Changes to an antibody Fv modelled against ribosomal RNA small subunit methyltransferase E

Target sequence, from the gammaproteobacterial enzyme and possibly a single domain: MRIPRIHHPERLIVGSQIALSDDAANHVGRVLRMTAGQHLQLFDGSNQVFDAVITEAGKKTLRLRCSVANLTIGNRRCISI

Starting Fv: VH: EVQLQQSGAELVRPGALVKLSCKASGFTFTNYAMHWVKQRPEQGLELIGWINPRQGKAIYDPKFQDKASITADTSSNTAYLQLSSLTSEDTAVYYCARMGYLYFDYWGQGTTLTVSS VL: DIKMTQSPSSMSASLGESVTITCKASRDIYNFLSWYQQKPWKSPKTLIYYADQLADGVPSRFSGSGSGQDYSLTISSLESDDTATYYCLQNKDDLSTFGSGTKLELK

Here is the predicted structure of the unmutated complex.
Amino acid sequence: MRIPRIHHPERLIVGSQIALSDDAANHVGRVLRMTAGQHLQLFDGSNQVFDAVITEAGKKTLRLRCSVANLTIGNRRCISI
Amino acid sequence: EVQLQQSGAELVRPGALVKLSCKASGFTFTNYAMHWVKQRPEQGLELIGWINPRQGKAIYDPKFQDKASITADTSSNTAYLQLSSLTSEDTAVYYCARMGYLYFDYWGQGTTLTVSS
Amino acid sequence: DIKMTQSPSSMSASLGESVTITCKASRDIYNFLSWYQQKPWKSPKTLIYYADQLADGVPSRFSGSGSGQDYSLTISSLESDDTATYYCLQNKDDLSTFGSGTKLELK
Repeated sequence: MRIPRIHHPERLIVGSQIALSDDAANHVGRVLRMTAGQHLQLFDGSNQVFDAVITEAGKKTLRLRCSVANLTIGNRRCISI
Repeated sequence: EVQLQQSGAELVRPGALVKLSCKASGFTFTNYAMHWVKQRPEQGLELIGWINPRQGKAIYDPKFQDKASITADTSSNTAYLQLSSLTSEDTAVYYCARMGYLYFDYWGQGTTLTVSS
Repeated sequence: DIKMTQSPSSMSASLGESVTITCKASRDIYNFLSWYQQKPWKSPKTLIYYADQLADGVPSRFSGSGSGQDYSLTISSLESDDTATYYCLQNKDDLSTFGSGTKLELK
């Protein structure tokens, strides 16, 4: 229900799978116990927030698929907006 | 308006090398992954690989690792597919496609490559 | 790699009927599945994404369902314009894989 917002140290790109940093992967995967199919938000210092869906949650890795900035799924398709 | 304009049809001999292009317009080229898809006559769709144009890093399906080279030129907003050591198995239509959030939201018109002895 | 088993490979149906095309993934893909329609000499067109979400401009007679490893595309009230080849695609992994395709012809 609550969607965590996670900082990503590199500029994000739509249509690629990305890997979280080791610290972020540990937080999301081990502390928050999130798994594939769950949603979170990313920000990369561009003043934009990206929606993301977890594609893989392993022991040392957590991978995501990232949306267009401004949460545009659903508006183009904004998810909730 | 988003457009992906692909280069024209190619007729080449076996063993040759060809470089196909996909010029993007109507969006920020460096914000989207660009994919290349192969479709042989009477066959289905196969992913070749894709590139992150901001980083210039490409990822390939293992079947194409030794066949294809994907590059991008951010100054011209163009992605490229280079195919080497061409054989009749490379005769196909090649598509570029932009990956949106969860699906390919825009496709190029396709480039027909014919490899003929 | 994730293998997609799409069935049937071809089918014929009459105007107004409903048909269902299935895709089975070799492992759970968590609804990271899309459906594409391709007509002869044309680029593919997205119908459904994220298993059951209708793409913009696509008629509601197209619907997707499924979860885990098993997914379906249903086309109700078939029209002649639906003659095409349909593909599923998993995009859970870095390297997406297509199903082998289903050719649909109307009688």

The site combines a target loop, Arg11 to Gln17, with strands carrying Val53 to Thr55 and Arg65 to Val68. VH lies along the loop and reaches the strands through CDR-H3, while VL meets the strands, Gln17 and Ala36. Numbering is sequential along each chain; binder residues are marked VH or VL, and unmarked residues are the target's. Every structure and effect here is predicted, and none is measured. Each step is compared with the parent, the best design up to that point.

Step 1, VH Tyr101Asp/VL Tyr50Thr, gives lower predicted affinity. The VH tyrosine packs against Val53, Cys66 and Ser67, whereas aspartate reaches only Val68. VL Thr50 loses the tyrosine's faint contact with the target. Less aromatic cover over the strands is a plausible cause, and a new contact between VH Leu102 and Arg65 does not compensate.

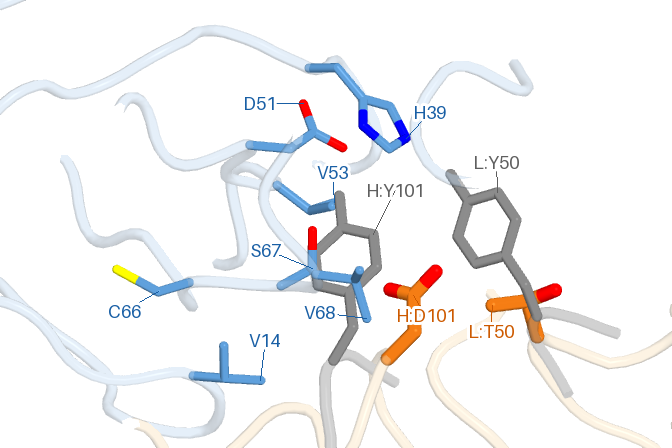
VH Tyr101Asp/VL Tyr50Thr near Val53, Cys66, Ser67 and Val68, with old side chains gray, new ones orange and target residues blue. The close-ups each come from a single predicted structure, whose polar contacts are dashed; the text goes by what most predictions agree on, which may be fewer bonds.

In step 2, VL Lys92Ser/Asp94Tyr, predicted affinity is much lower, and no reliable binding mode emerges. In the parent, VL Lys92 hydrogen-bonds to Gln17 and the Thr55 backbone, and VL Asp94 bonds to Gln17 and pairs with Arg63. Tyrosine cannot form that salt bridge, and serine is probably too short to reach Thr55.

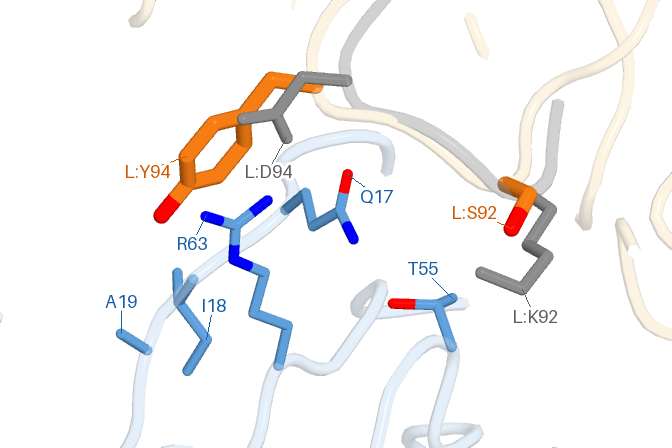
VL Lys92Ser/Asp94Tyr with Gln17, Thr55 and Arg63.

Step 3, VH Pro53Ile/Asp105Ile, has much lower predicted affinity and no dependable placement on the target. VH Pro53 only grazes Ile13, and VH Asp105 has no lasting contact, so the interface explains little. Either residue may help shape its CDR loop.

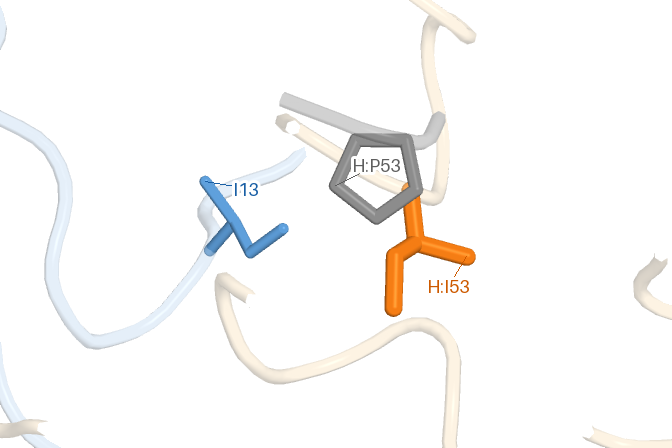
VH Pro53Ile beside Ile13.

With VH Gly100Thr/VL Asp93Arg in step 4, predicted affinity is higher, and this design becomes the parent. VH Thr100 brushes Val14 and Gly15 as glycine does, and VL Arg93 keeps the main-chain hydrogen bond to Arg65. These unchanged contacts do not account for the gain.

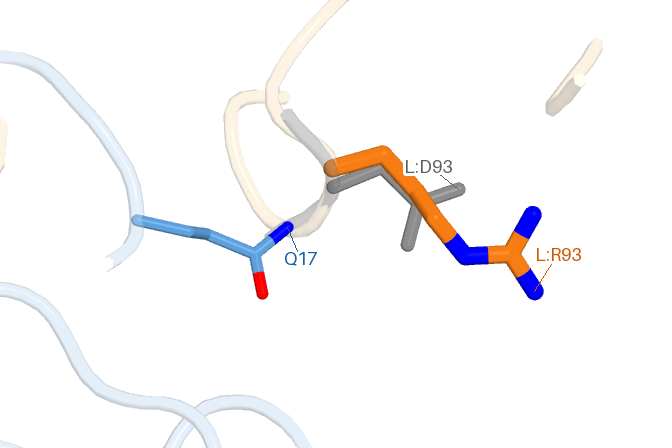
VL Asp93Arg near Gln17.

Step 5, VH Ala33Ile/VL Tyr50Trp, yields lower predicted affinity. VH Ile33 keeps the backbone bond to Val14 and extends its packing from Gly15 to Ile13 and Ser16. VL Trp50 trades a hydrogen bond to the Gly37 backbone for packing on Gly37, His39 and Val53. However, VH Met99 leaves Gly15 and VL Asp94 loses contacts with Gln17, suggesting that the added bulk displaces neighbouring interactions.

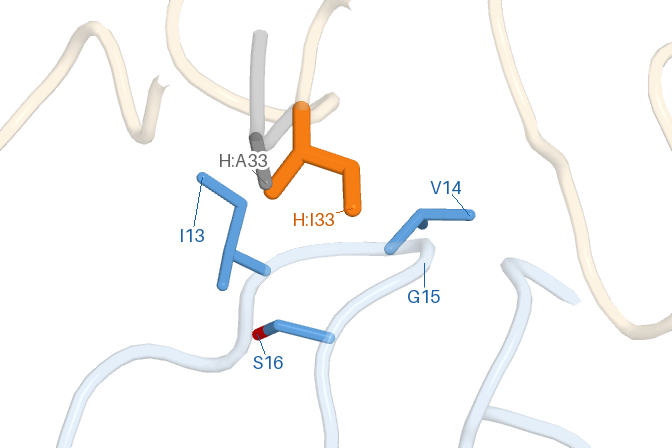
VH Ala33Ile with Ile13, Val14, Gly15 and Ser16.

For step 6, VL Tyr30Arg/Arg93Leu, predicted affinity is lower. VL Arg30 still rests on Ala36 and VL Leu93 still bonds to Arg65 through its main chain, but VL Tyr50 loses its bond to Gly37. A charge may be poorly suited to the nonpolar Ala36, although the two changes cannot be separated.

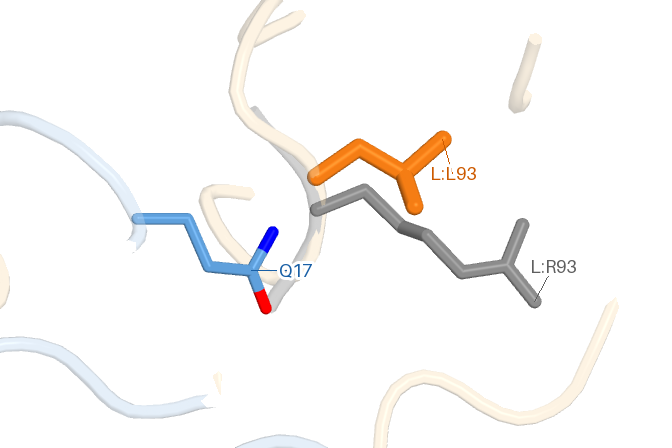
VL Arg93Leu near Gln17.

Step 7, VH Arg54Glu/VL Lys92Arg, returns much lower predicted affinity, with no trustworthy model of the complex. Despite their like charges, VH Arg54 packs against Arg11 and hydrogen-bonds to the backbone of Arg11 and Leu12. Glutamate offers the opposite charge but cannot donate those bonds. The bulkier VL Arg92 may also fit poorly where lysine bonds to Thr55.

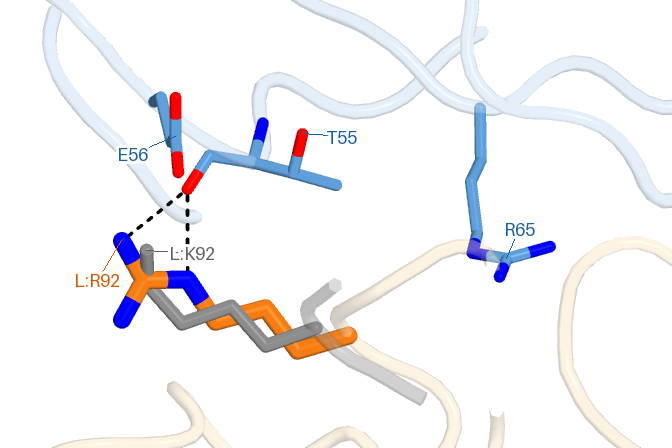
VL Lys92Arg with Thr55, Glu56 and Arg65.

Step 8, VL Tyr30Val/Lys92Gln, gives higher predicted affinity, and both changes are carried forward. VL Val30 keeps the Ala36 contact with a compact nonpolar side chain. VL Gln92 preserves the bonds to Gln17 and Thr55 and adds packing on Thr55, while VL Arg93 gains a salt bridge with Glu56. A closer fit along this strand may underlie the gain.

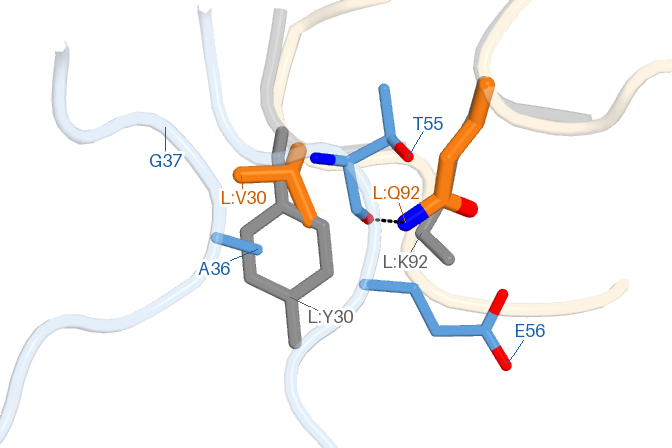
VL Tyr30Val/Lys92Gln with Ala36, Gly37, Thr55 and Glu56.

After VH Met99Gln/VL Phe32Asn in step 9, predicted affinity is much lower and the Fv's position is uncertain. VH Met99 lies on Gly15 in the parent, and VL Phe32 covers Val53, Ile54 and Thr55. Both replacements put polar amides at packing sites, where they probably lose water without finding partners.

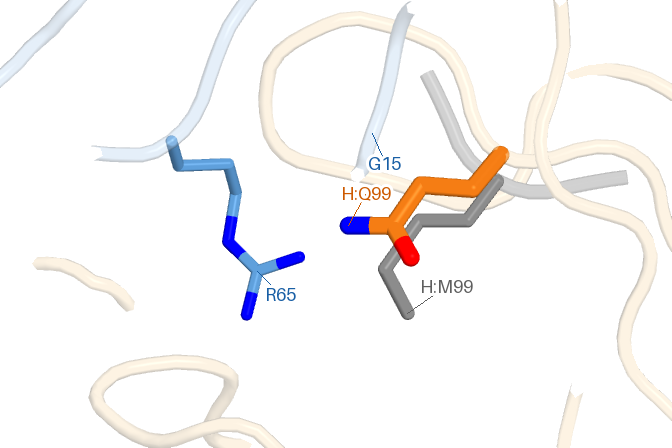
VH Met99Gln with Gly15 and Arg65.

Step 10, VH Arg54Phe/VL Asn91His, shows much lower predicted affinity. VH Phe54 stays against Arg11 and removes the like charge, but gives up the bond to Leu12; VH Asn31 gains one to Arg11. VL His91 keeps its main-chain bond to Arg65, yet that arginine loses its packing with VH Tyr101 and its salt bridge with VL Asp94. The imidazole may crowd it.

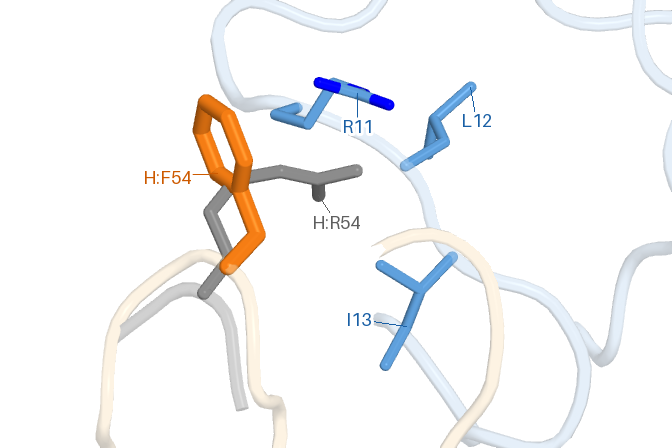
VH Arg54Phe with Arg11, Leu12 and Ile13.

In step 11, VH Tyr101Ile/VL Val30Tyr, the predicted affinity is much lower. VH Ile101 touches the same strand residues as tyrosine, VL Tyr30 still meets Ala36, and VH Pro53 gains packing on Ile13. The contacts leave the loss unexplained, though a branched side chain may cover the strands less well than a flat ring.

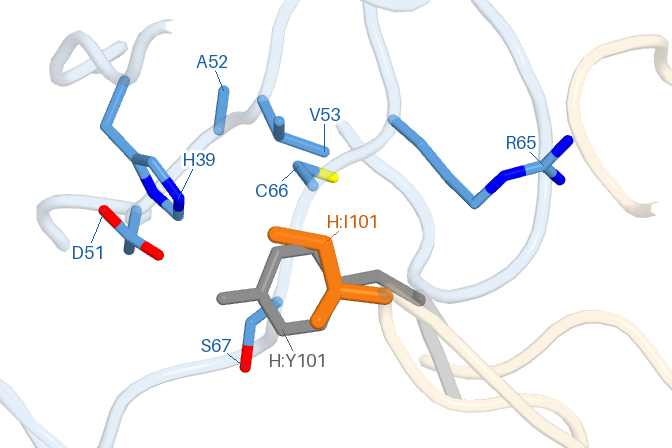
VH Tyr101Ile with Ala52, Val53, Arg65, Cys66 and Ser67.

Step 12, VH Asn31Pro/Ala33Leu/VL Arg93His, has much lower predicted affinity and no credible bound arrangement. VH Asn31 and VH Ala33 both pair with the Val14 backbone in the parent; proline could distort this pairing, and leucine could crowd Gly15. VL His93, shorter and mostly neutral, is unlikely to sustain the Glu56 salt bridge.

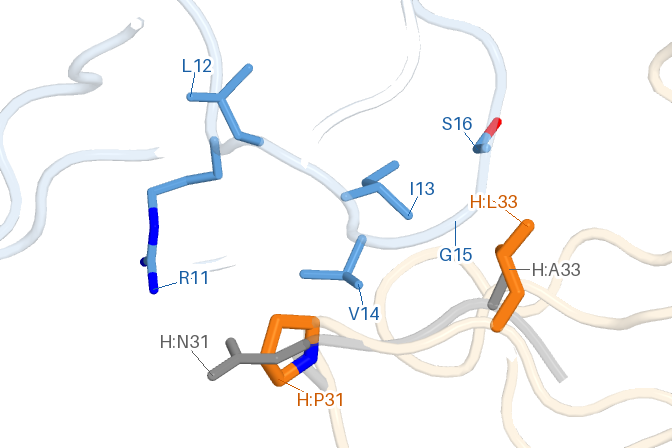
VH Asn31Pro/Ala33Leu along Arg11 to Ser16.

For VL Tyr50Asp/Asp94Glu, step 13, predicted affinity is much lower. VL Asp50 loses the light contact with Gly37 and Val53. VL Glu94 only skims Gln17 and Arg65, where aspartate makes hydrogen bonds and a salt bridge, respectively. Since the charge at VL position 94 is conserved, side-chain length appears to matter. Added packing of VH Tyr101 on His39 does not offset the losses.

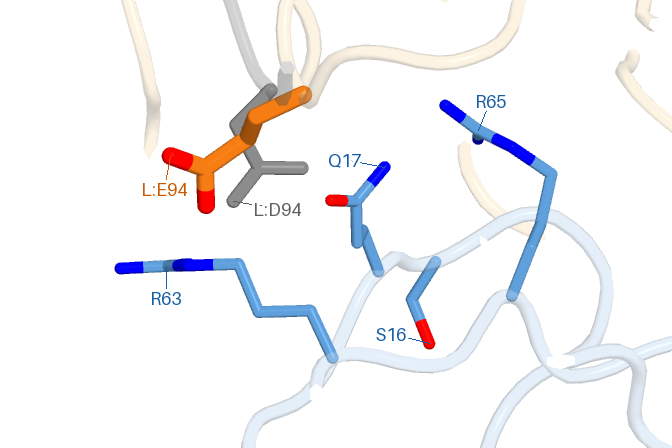
VL Asp94Glu with Ser16, Gln17, Arg63 and Arg65.

Step 14, VL Val30Pro/Asp94Leu, gives much lower predicted affinity. VL Pro30 retains only marginal contact with Ala36. VL Leu94 is near aspartate in shape but nonpolar, and it loses both the Gln17 bonds and the Arg65 salt bridge. With step 13, this suggests that the position needs a carboxylate on a short side chain.

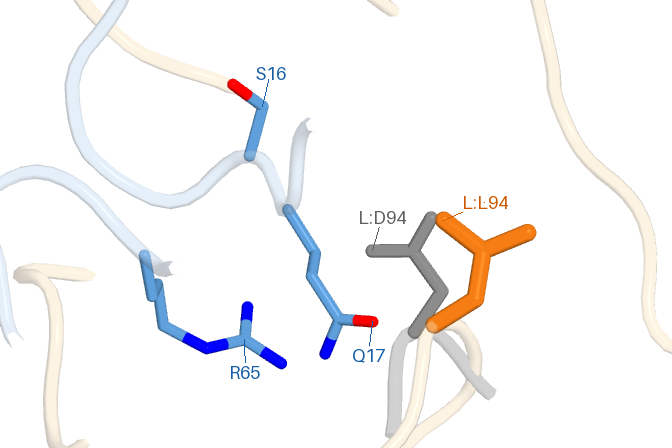
VL Asp94Leu with Ser16, Gln17 and Arg65.

With VL Phe32Val/Asn91Tyr in step 15, predicted affinity is much lower. VL Val32 reaches Thr55 but no longer Val53 or Ile54. VL Tyr91 adds packing on Arg65 and VL Tyr50 on Gly37, while VL Asp94 loses its Arg65 salt bridge and Gln17 packing. As in step 10, a ring at VL position 91 coincides with loss of that ion pair.

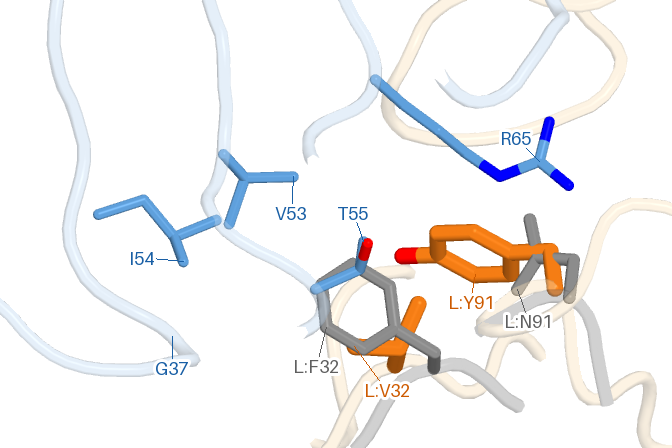
VL Phe32Val/Asn91Tyr with Val53, Ile54, Thr55 and Arg65.

Step 16, VH Pro53Ile/Tyr101Trp/VL Phe32Ile, results in much lower predicted affinity. VH Trp101 meets His39 and Ser67 but abandons Ala52, Val53, Arg65 and Cys66, perhaps because it is too large for the tyrosine's place. VL Ile32 only brushes Val53 and Thr55, and VH Ile53 drifts from Ile13. VH Ala33 also loses its Gly15 packing, and VL Asp94 its salt bridge and a bond to Gln17.

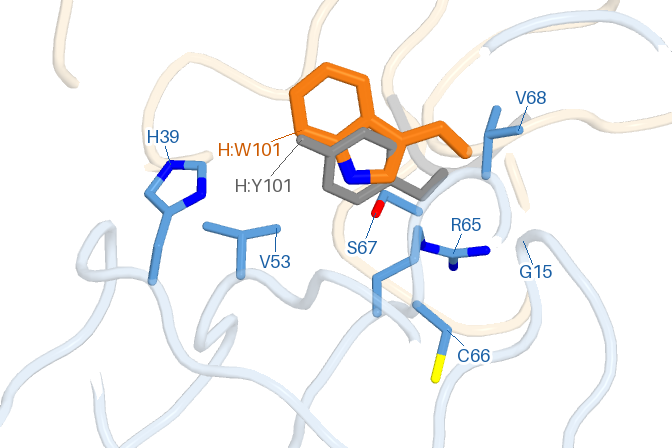
VH Tyr101Trp with His39, Val53, Arg65, Cys66 and Ser67.

In step 17, VH Tyr32Leu/Pro53Thr/VL Tyr50Trp, predicted affinity is much lower. VH Leu32 keeps Val14 but exchanges Val68 for Ile81, and VH Thr53 grazes Ile13 as proline does. VL Trp50 packs more firmly on Gly37 and Val53, while VL Asp94 loses the Arg65 salt bridge. As in step 5, extra tryptophan packing comes with a weakened VL Asp94 anchor, though no single change can be blamed.

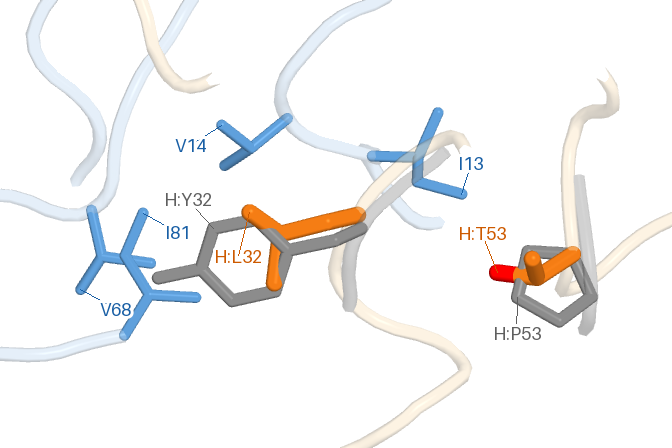
VH Tyr32Leu/Pro53Thr with Ile13, Val14, Val68 and Ile81.

Step 18, VH Asn31Leu/Asn52Glu/Thr100Gly, gives higher predicted affinity and is kept. VH Leu31 preserves the backbone bond to Val14 and adds hydrophobic packing on Val14 and Phe50. VH Glu52 rests on Ile13 as asparagine does, and the restored VH Gly100 stays lightly against Val14 and Gly15. VH Tyr101 gains packing on Asp51 and a bond to the Ala52 backbone, while VH Arg54 loses its bond to Leu12. The added packing plausibly explains the gain, but no change is isolated.

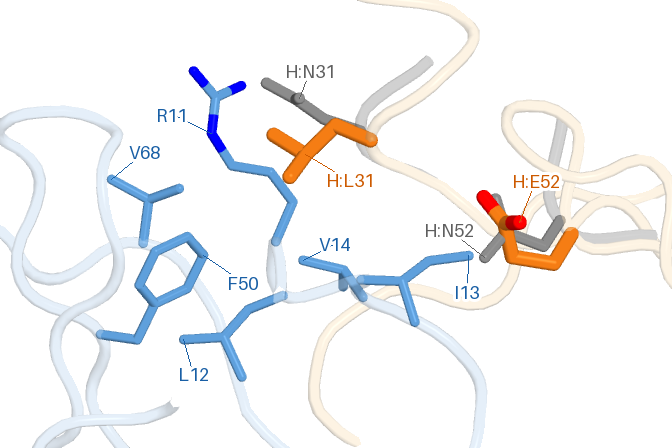
VH Asn31Leu/Asn52Glu with Arg11, Ile13, Val14 and Phe50.

The step 18 design is the best overall, with a confidently modelled interface and much higher predicted affinity than the start. It carries VH Asn31Leu/Asn52Glu and VL Tyr30Val/Lys92Gln/Asp93Arg.

Final Fv: VH: EVQLQQSGAELVRPGALVKLSCKASGFTFTLYAMHWVKQRPEQGLELIGWIEPRQGKAIYDPKFQDKASITADTSSNTAYLQLSSLTSEDTAVYYCARMGYLYFDYWGQGTTLTVSS VL: DIKMTQSPSSMSASLGESVTITCKASRDIVNFLSWYQQKPWKSPKTLIYYADQLADGVPSRFSGSGSGQDYSLTISSLESDDTATYYCLQNQRDLSTFGSGTKLELK

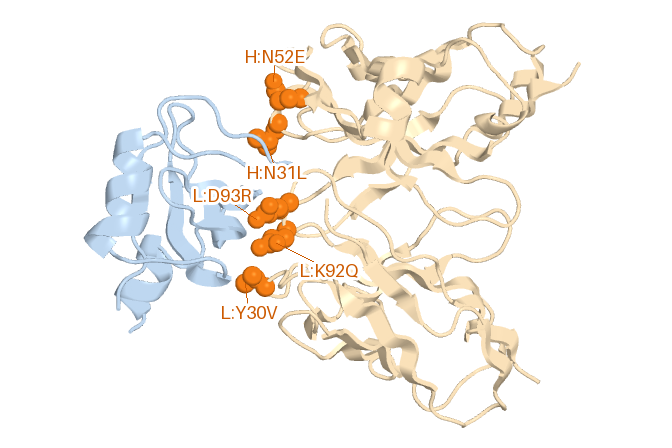
The whole final complex, with the target pale blue, the binder pale orange and side chains that differ from the start as orange spheres.

Because every step combines changes, preferences at single positions remain inferences. Along the target loop, the predictions favor backbone pairing with Val14 from VH positions 31 and 33, with leucine at the first to reach Phe50 and a small alanine at the second. They also favor keeping VH Tyr32 on Val14, VH Met99 on Gly15 and VH Arg54 against Arg11, despite the like charge. Over the strands, they favor the flat rings of VH Tyr101 and VL Phe32, with a compact VL Val30 beside Ala36.

In CDR-L3 the favored chemistry is polar: a small VL Asn91 beside Arg65, VL Gln92 against Thr55, VL Arg93 paired with Glu56, and the short, acidic VL Asp94 holding Gln17 and Arg65. The predictions disfavor replacing the two strand-covering rings, VL Asp94, VL Tyr50 or VH Pro53, and adding bulk at VH position 33 or VL position 91. Extra packing is favored only where the existing contacts with Gln17 and Arg65 survive.